Interviewer: What chemical problem does this site on Deinococcus quinolinate synthase A (NadA) pose?

Designer: Hydrophobic side chains lie among charged ones across helices, strands and loops, so a binder must cover greasy surface while accommodating both kinds of charge. All structures and outcomes here are computed predictions, not laboratory measurements.

Interviewer: The target sequence is: MAQTTQRPSRFIPGEVRAVQGDQTQTVPCVRLADLPGAALHRMLDHAGWALTHERSGLAIRALLPTERVGRRLMRRLAGHNFDREQAEIIRDEQLTADVLGHASQLTGEQLYAHNPDGTWTLTF

The starting minibinder, of 83 residues, is: MKSKKEKNLEKIREKFREELKENKNFGHVLFLLKLVVKKYKLNKKFKKEIEELKEKESEEGSLSIKDEIKKLIEKIIEEIKKQ

In silico complex, binder last:
Amino acid sequence: MAQTTQRPSRFIPGEVRAVQGDQTQTVPCVRLADLPGAALHRMLDHAGWALTHERSGLAIRALLPTERVGRRLMRRLAGHNFDREQAEIIRDEQLTADVLGHASQLTGEQLYAHNPDGTWTLTF
Amino acid sequence: MKSKKEKNLEKIREKFREELKENKNFGHVLFLLKLVVKKYKLNKKFKKEIEELKEKESEEGSLSIKDEIKKLIEKIIEEIKKQ
């Protein structure tokens, strides 16, 4: 059996259908094998990058400042499953907390603290 | 001169404004609201309202609850001011 847990997953180029406003377009993206159902791409009508829910085409997080921040966010979220309906993702509180917390940390916001038990708390 | 509590409430308002603008599709605003009510020990008081809105968001989409979330944010801020 491969030792994939000791080696970082590769970013895989592809295309994703993205919805922005009333427009839908297929755009180049990168995916991460251990983050199924999410894709990172350049935003259509704005500077920045979006992590998009593949099934719906809707942004999980928009306005990520650089591709590097987006790729780092994907690695922080690796192991979560976005290949589910939007409603199931909304109800997954640990996934939601991790998206908010890691995005805040990677952009230099000091709004959330990551606890040893995996939860997040406001710093103010 | 603003107190520490008033400064913190301004930061909370600013963060909600950003999240409502930027990240409205996957329940992030309501999750932030849960963290705020927990921090200020209001979680019992607002638990039912938050869960009802979370269910509505999952069923009908984030736009369906935008005005209700804004009203709830203000209601919570008023409760924090009373502490």

Each design modifies the best so far, the incumbent. What happens with N23D and K54Y?

Designer: Predicted stability is about the same, so the incumbent stays. In the binder's loop, Asp23 gives up asparagine's contact with target Arg61 and its hydrogen bond to the Ala62 backbone. On helix 3, Tyr54 trades lysine's salt bridge with target Glu93 for packing against Ile90. Binder Glu22 gains a salt bridge to target Arg61, which may help offset the losses.

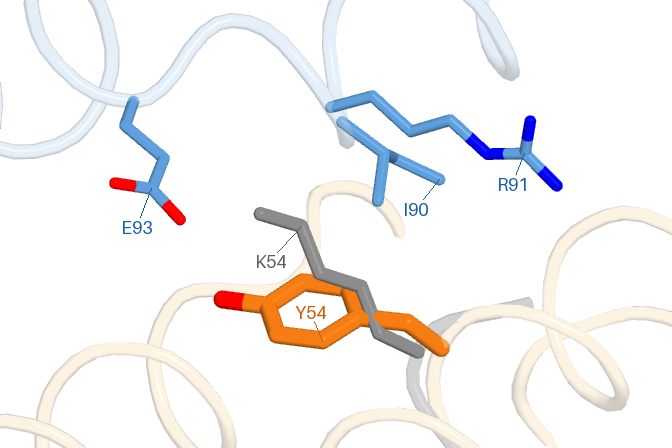
K54Y is shown with target Ile90, Arg91 and Glu93, with the old side chain gray, the new one orange and target residues blue. Dashes in these pictures mark polar contacts in a single prediction; a bond that most other predictions lack is treated as absent in the text.

Interviewer: What about L32G, on helix 2?

Designer: It is predicted to destabilize the complex greatly. Binder Leu32 rests against target Tyr112, whereas glycine only grazes that ring and Leu100. Removing the side chain probably leaves a hydrophobic gap, and glycine may also loosen the helix.

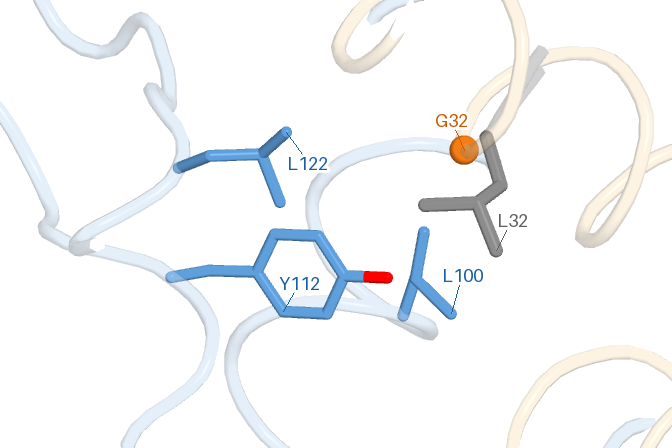
L32G is shown with target Leu100, Tyr112 and Leu122.

Interviewer: And K15F with E19R, both on helix 1?

Designer: The pair is predicted to destabilize the complex severely. Binder Phe15 still touches target Leu111 but lacks lysine's salt bridge to Glu109. Binder Arg19 pairs with that glutamate instead, yet brings positive charge near target Arg61, formerly its position's salt-bridge partner. Repulsion is plausible, though neither replacement is isolated.

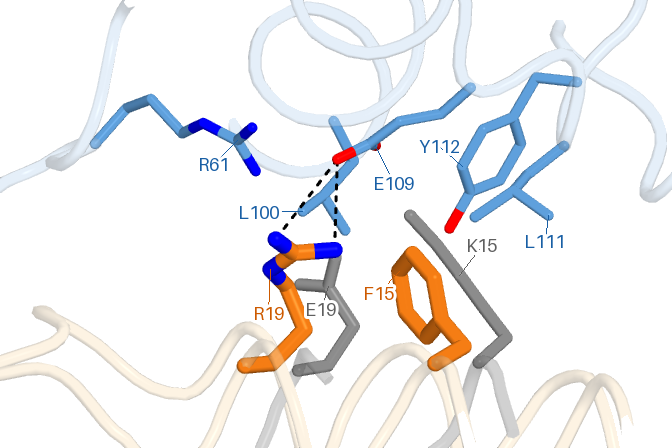
K15F and E19R appear with target Arg61, Glu109 and Leu111.

Interviewer: How do K34R and L35R fare on helix 2?

Designer: They are predicted to destabilize the complex greatly. In the incumbent, Lys34 pairs with target Glu93, and Leu35 lies against target Tyr112 and Leu122. The new design has no reliable placement, so its contacts are unknown. Putting a charge into that hydrophobic patch is one possible cause.

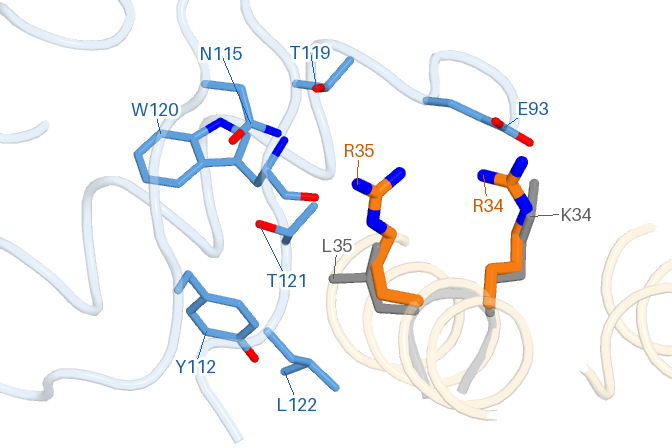
K34R and L35R are laid onto the earlier pose, near target Glu93, Tyr112, Trp120 and Leu122.

Interviewer: What do E19K and L32E do together?

Designer: This design is predicted to destabilize the complex substantially, and the binder shifts. Its Lys19 loses the salt bridge to target Arg61 and merely brushes Leu100. Its Glu32 touches target Leu100 and hydrogen-bonds to Tyr112, which may not repay the cost of taking a carboxylate out of water. Either replacement could be responsible.

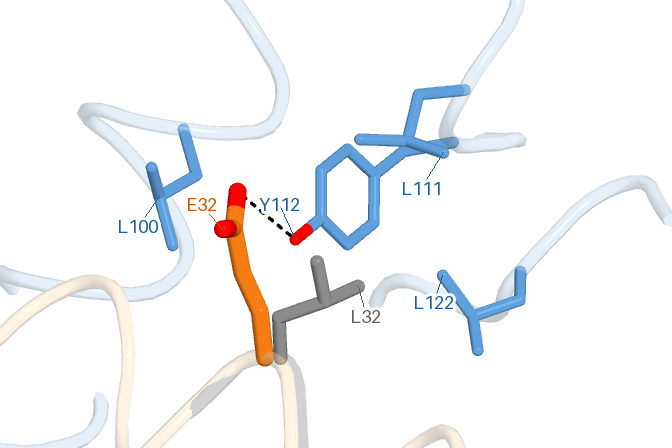
L32E appears with target Leu100, Leu111, Tyr112 and Leu122.

Interviewer: And F26Y, in the loop?

Designer: That replacement is predicted to destabilize the complex. Binder Phe26 nestles among target His53, Leu58, Ala59, Ile60, Gln86 and Ile89. Tyrosine keeps those neighbours and adds hydrogen bonds to His53 and Ser56, but binder Asn23 loses its contacts. Accommodating the hydroxyl may disturb the loop.

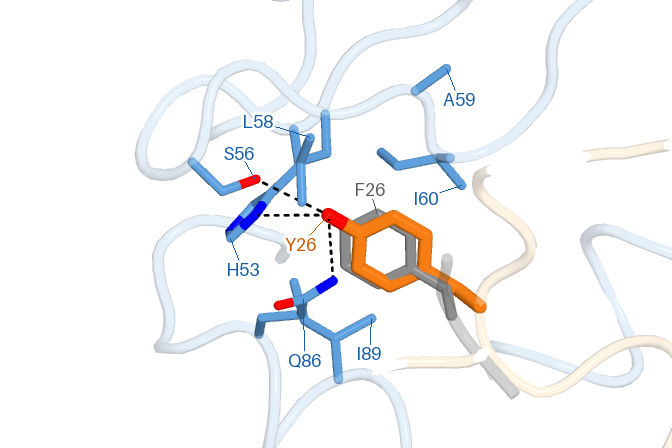
F26Y is shown among target His53, Ser56, Leu58, Ile60 and Ile89.

Interviewer: What about its neighbour, with N25V?

Designer: Valine is predicted to destabilize the complex greatly. Binder Asn25 touches target Leu58 and hydrogen-bonds with Gln86 and the Ala59 backbone. Valine packs against target His53, Leu58 and Gln86 and bonds to Ala59 through its own backbone, but the Gln86 hydrogen bond disappears, as do some neighbouring contacts. A branched, nonpolar side chain may not suit this loop's shape.

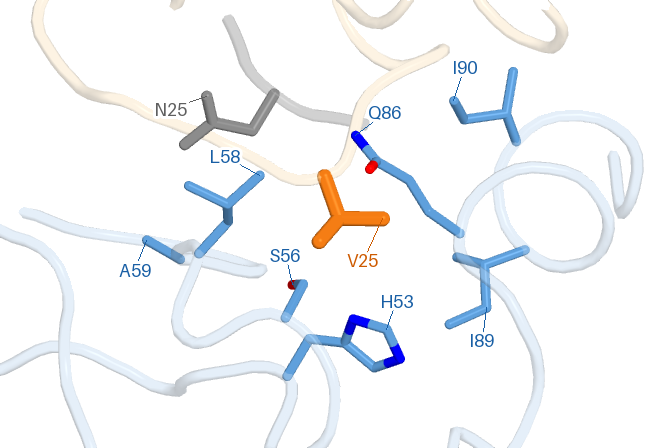
N25V appears with target His53, Leu58, Ala59 and Gln86.

Interviewer: How does K54H do?

Designer: It is predicted to destabilize the complex sharply. Binder His54 exchanges the salt bridge with target Glu93 for contact with Ile90, and the binder moves. Tyrosine makes the same trade alongside N23D without a net penalty, so the lost bridge alone is an incomplete explanation. The shifted pose may matter more.

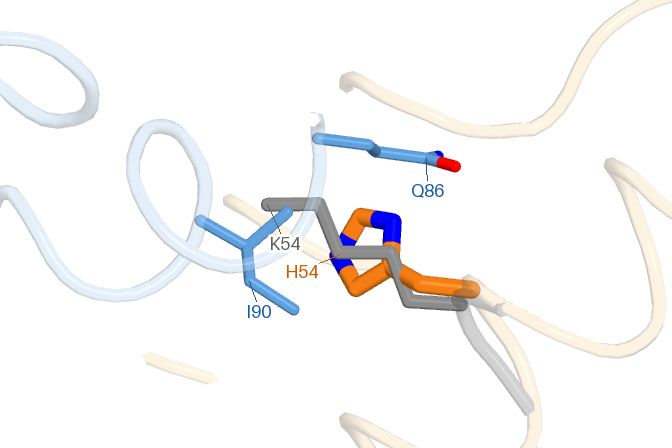
K54H is shown near target Gln86 and Ile90, with the old binder laid onto the new pose.

Interviewer: And L35P?

Designer: Proline is predicted to destabilize the complex severely. No dependable pose emerges to compare with leucine's packing against target Tyr112 and Leu122. Proline lacks the backbone hydrogen that a helix uses for bonding, so it probably distorts helix 2 besides removing leucine's reach.

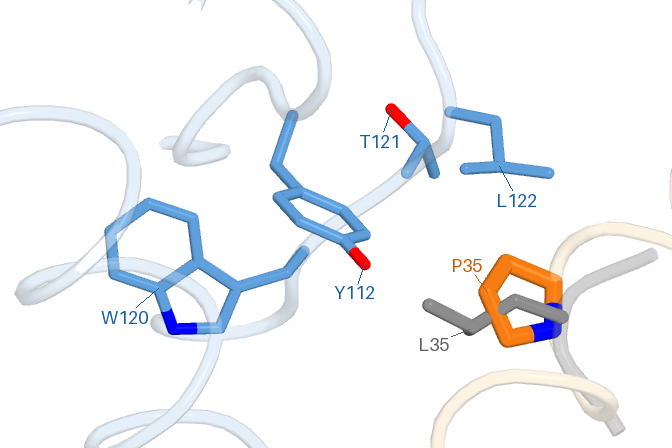
L35P is laid onto the earlier pose, beside target Tyr112, Trp120 and Leu122.

Interviewer: What happens with S58A, on helix 3?

Designer: It is predicted to stabilize the complex, and this design becomes the incumbent. Binder Ser58 touches target Ala87 and Arg91 and hydrogen-bonds to the latter. Alanine loses that bond, keeps both neighbours and adds Ile90. A small nonpolar group seems to suit this spot, and alanine also favors a helix.

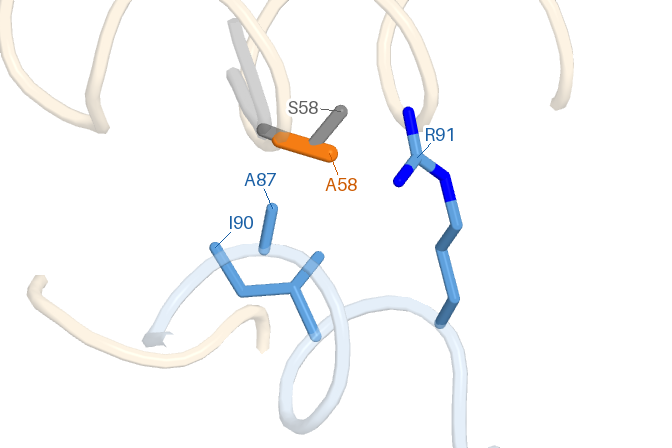
S58A appears with target Ala87, Ile90 and Arg91.

Interviewer: With Ala58 carried forward, what about N23E and F26Y?

Designer: Together they are predicted to destabilize the complex greatly. Binder Glu23 loses asparagine's contacts with target Arg61 and Ala62 and only skims Ala59. Binder Tyr26 hydrogen-bonds to target His53 but no longer packs against Leu58 or Ala59. The loop appears less well seated, though each replacement's share is uncertain.

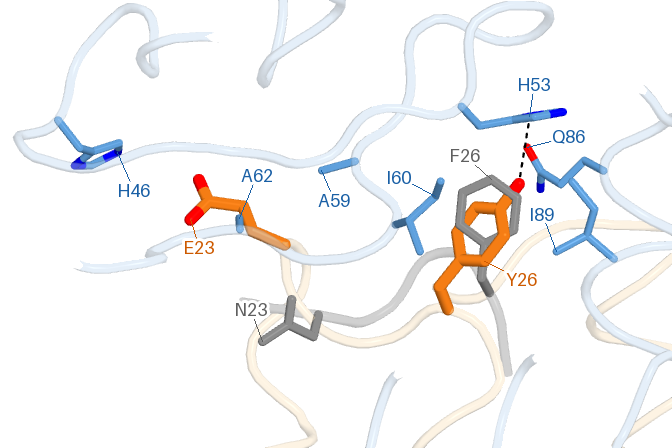
N23E and F26Y are shown with target His53, Ala59, Ile60, Ala62 and Gln86.

Interviewer: And N23L with E55Q?

Designer: This pair is predicted to destabilize the complex. Neither new side chain holds a consistent contact, so the loop loses its links to target Arg61 and Ala62, and helix 3 loses a salt bridge to target Arg91. Either loss of polar pairing could contribute.

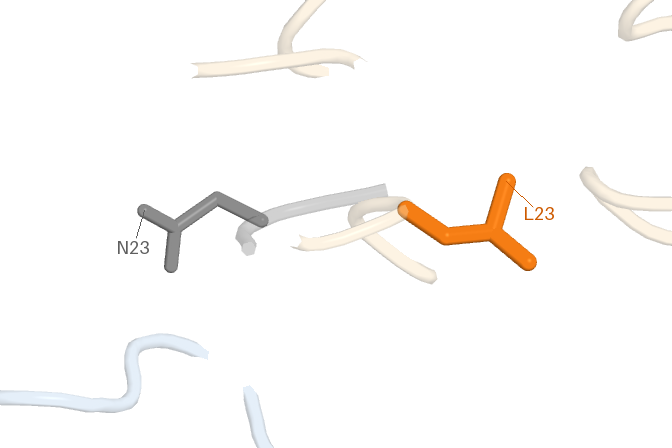
N23L is shown with the old binder laid onto the new pose and no target residue close enough to draw.

Interviewer: What does L32F do?

Designer: Phenylalanine is predicted to stabilize the complex, and it joins Ala58 in the incumbent. Like leucine, it lies against target Tyr112. Elsewhere, binder Tyr40 gains contact with target Phe124, while binder His28 loses a hydrogen bond to target Arg61. The larger ring may fill this hydrophobic space better, consistent with the glycine and glutamate designs.

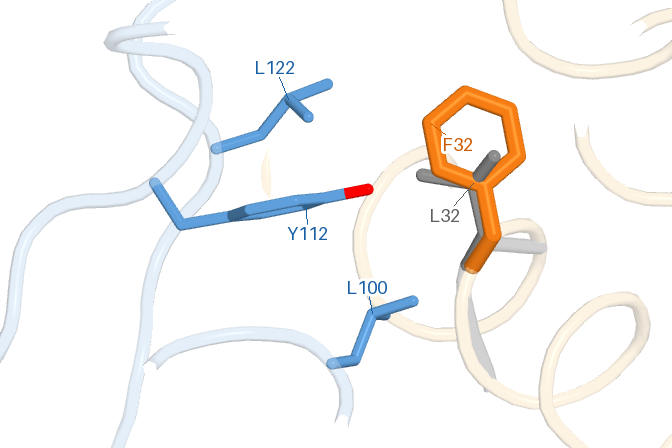
L32F appears with target Leu100, Tyr112 and Leu122.

Interviewer: How does F26Y fare on this incumbent?

Designer: Here it is predicted to destabilize the complex greatly. Binder Tyr26 keeps no lasting contact with the pocket that phenylalanine fills, and binder Asn23 and Asn25 lose hydrogen bonds to the target backbone. Every design with this tyrosine falls behind, suggesting that the pocket tolerates the hydroxyl poorly.

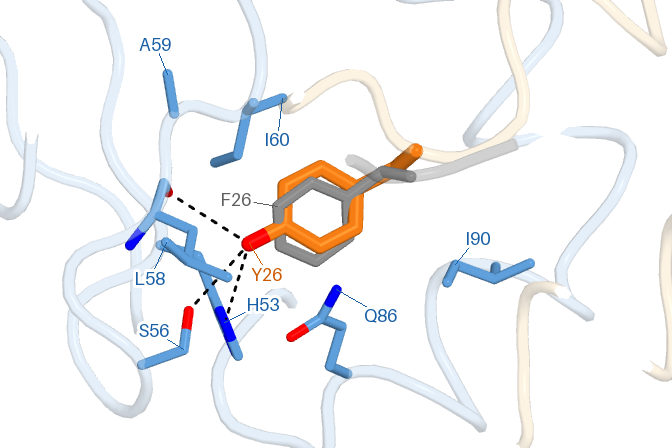
F26Y is shown with target His53, Leu58, Ile60, Gln86 and Ile90.

Interviewer: What about H28S and F31M, on helix 2?

Designer: They are predicted to stabilize the complex, and both are carried forward. Binder His28 packs against target Ile60 and Val99 and bonds to the Ile60 backbone, whereas serine makes only glancing contacts. Binder Met31 touches target Glu93, Ala97 and Leu100, where phenylalanine touches Thr96 and Ala97. Binder Glu22 also gains a salt bridge to target Arg61 and a backbone hydrogen bond with Ala62. A smaller residue and a flexible one may let the surfaces settle together, but neither earns the credit alone.

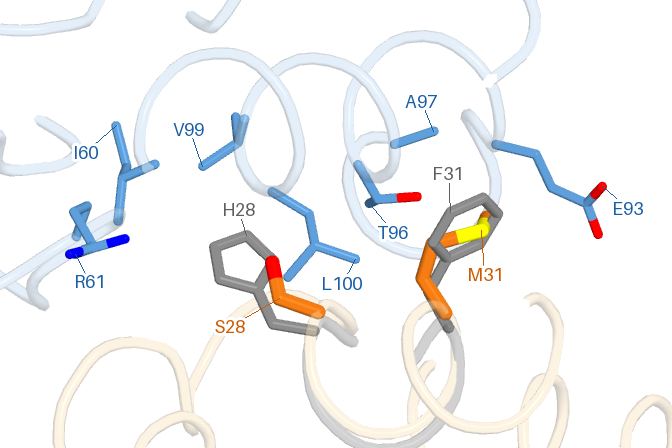
H28S and F31M appear with target Ile60, Glu93, Thr96, Ala97, Val99 and Leu100.

Interviewer: And K11R, on helix 1?

Designer: The complex is predicted to be about as stable as before, so the incumbent keeps lysine. Both side chains lie against target Phe124, and both offer a long stem with a positive tip, which probably makes them interchangeable here.

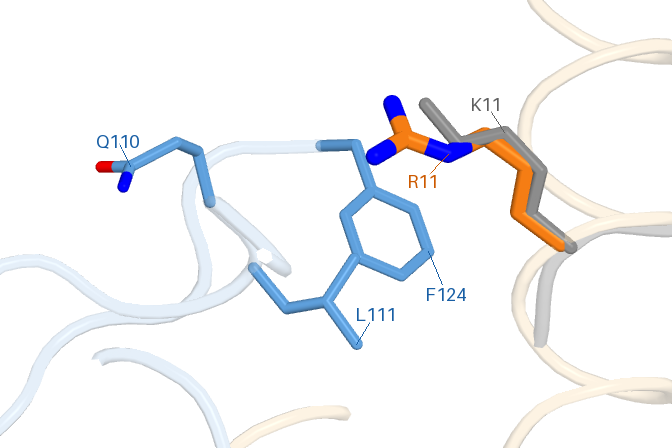
K11R is shown with target Gln110, Leu111 and Phe124.

Interviewer: How about K15M with E19M?

Designer: Predicted stability is essentially unchanged, and neither is kept. Binder Met15 loses the salt bridge to target Glu109, retains Leu111 and Tyr112, and adds Phe124. Binder Met19 touches target Leu100, as the incumbent's glutamate does. Extra hydrophobic contact may balance the lost charge pair.

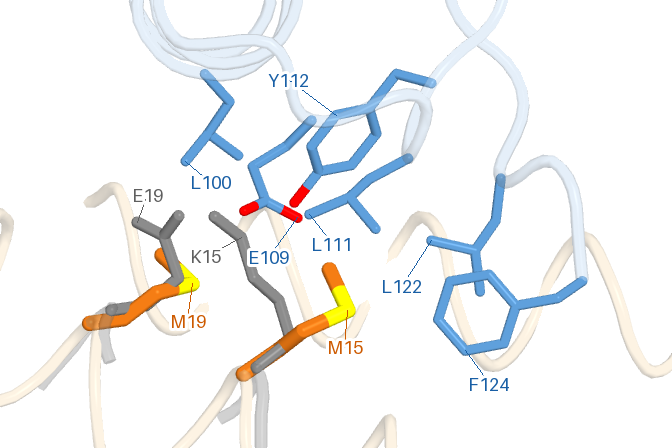
K15M and E19M appear with target Leu100, Glu109, Leu111, Tyr112 and Phe124.

Interviewer: What happens with E57I, on helix 3?

Designer: It is predicted to destabilize the complex. Both side chains touch target Ile90, so that contact does not explain the result. Binder Glu59 loses its salt bridge to target Arg91, which may contribute.

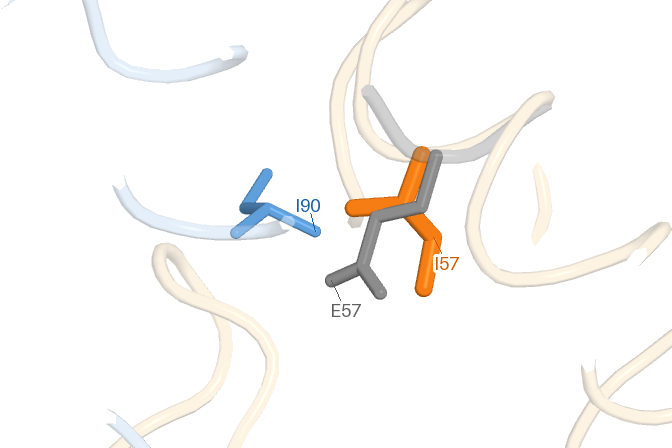
E57I is shown beside target Ile90.

Interviewer: Which design is best overall?

Designer: The one carrying H28S, F31M, L32F and S58A, which together are predicted to stabilize the complex greatly relative to the start, with a confidently modelled interface. Its sequence is: MKSKKEKNLEKIREKFREELKENKNFGSVLMFLKLVVKKYKLNKKFKKEIEELKEKEAEEGSLSIKDEIKKLIEKIIEEIKKQ

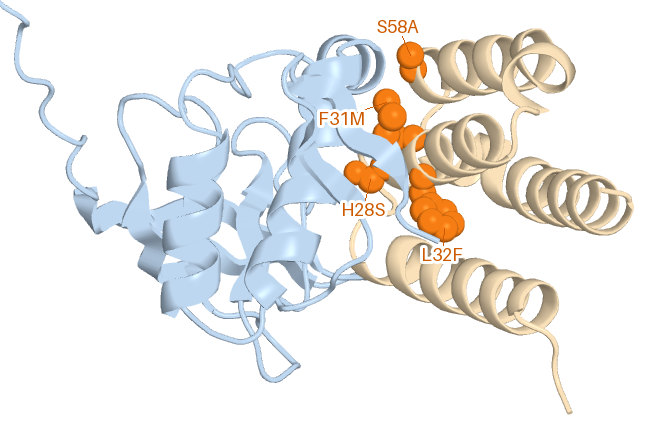
The whole final complex shows the target in pale blue and the binder in pale orange, with side chains that differ from the start as orange spheres.

Interviewer: So what does this target want from a binder?

Designer: The predictions favor fitted hydrophobic packing, edged with polar pairs. In the binder's loop, that means Asn25 bonding to the target backbone and Phe26 in the pocket around target Leu58, Ile60 and Ile89. On helix 2, they favor Phe32 and Leu35 against target Tyr112, and small Ser28 combined with flexible Met31 near target Leu100. On helix 3, they favor Ala58 against target Ala87, Ile90 and Arg91. The best design also keeps Lys34 and Lys54 paired with target Glu93, and its Glu55 and Glu59 with target Arg91. Helix 1 covers target Phe124 and tolerates arginine at 11, or methionines at 15 and 19 together.

In the binder, the predictions disfavor valine at 25, tyrosine at 26, glycine at 32, proline at 35, histidine at 54 and isoleucine at 57. Charge at 32 or 35 and positive charge at 19 also look unfavorable, though that evidence comes only from paired replacements.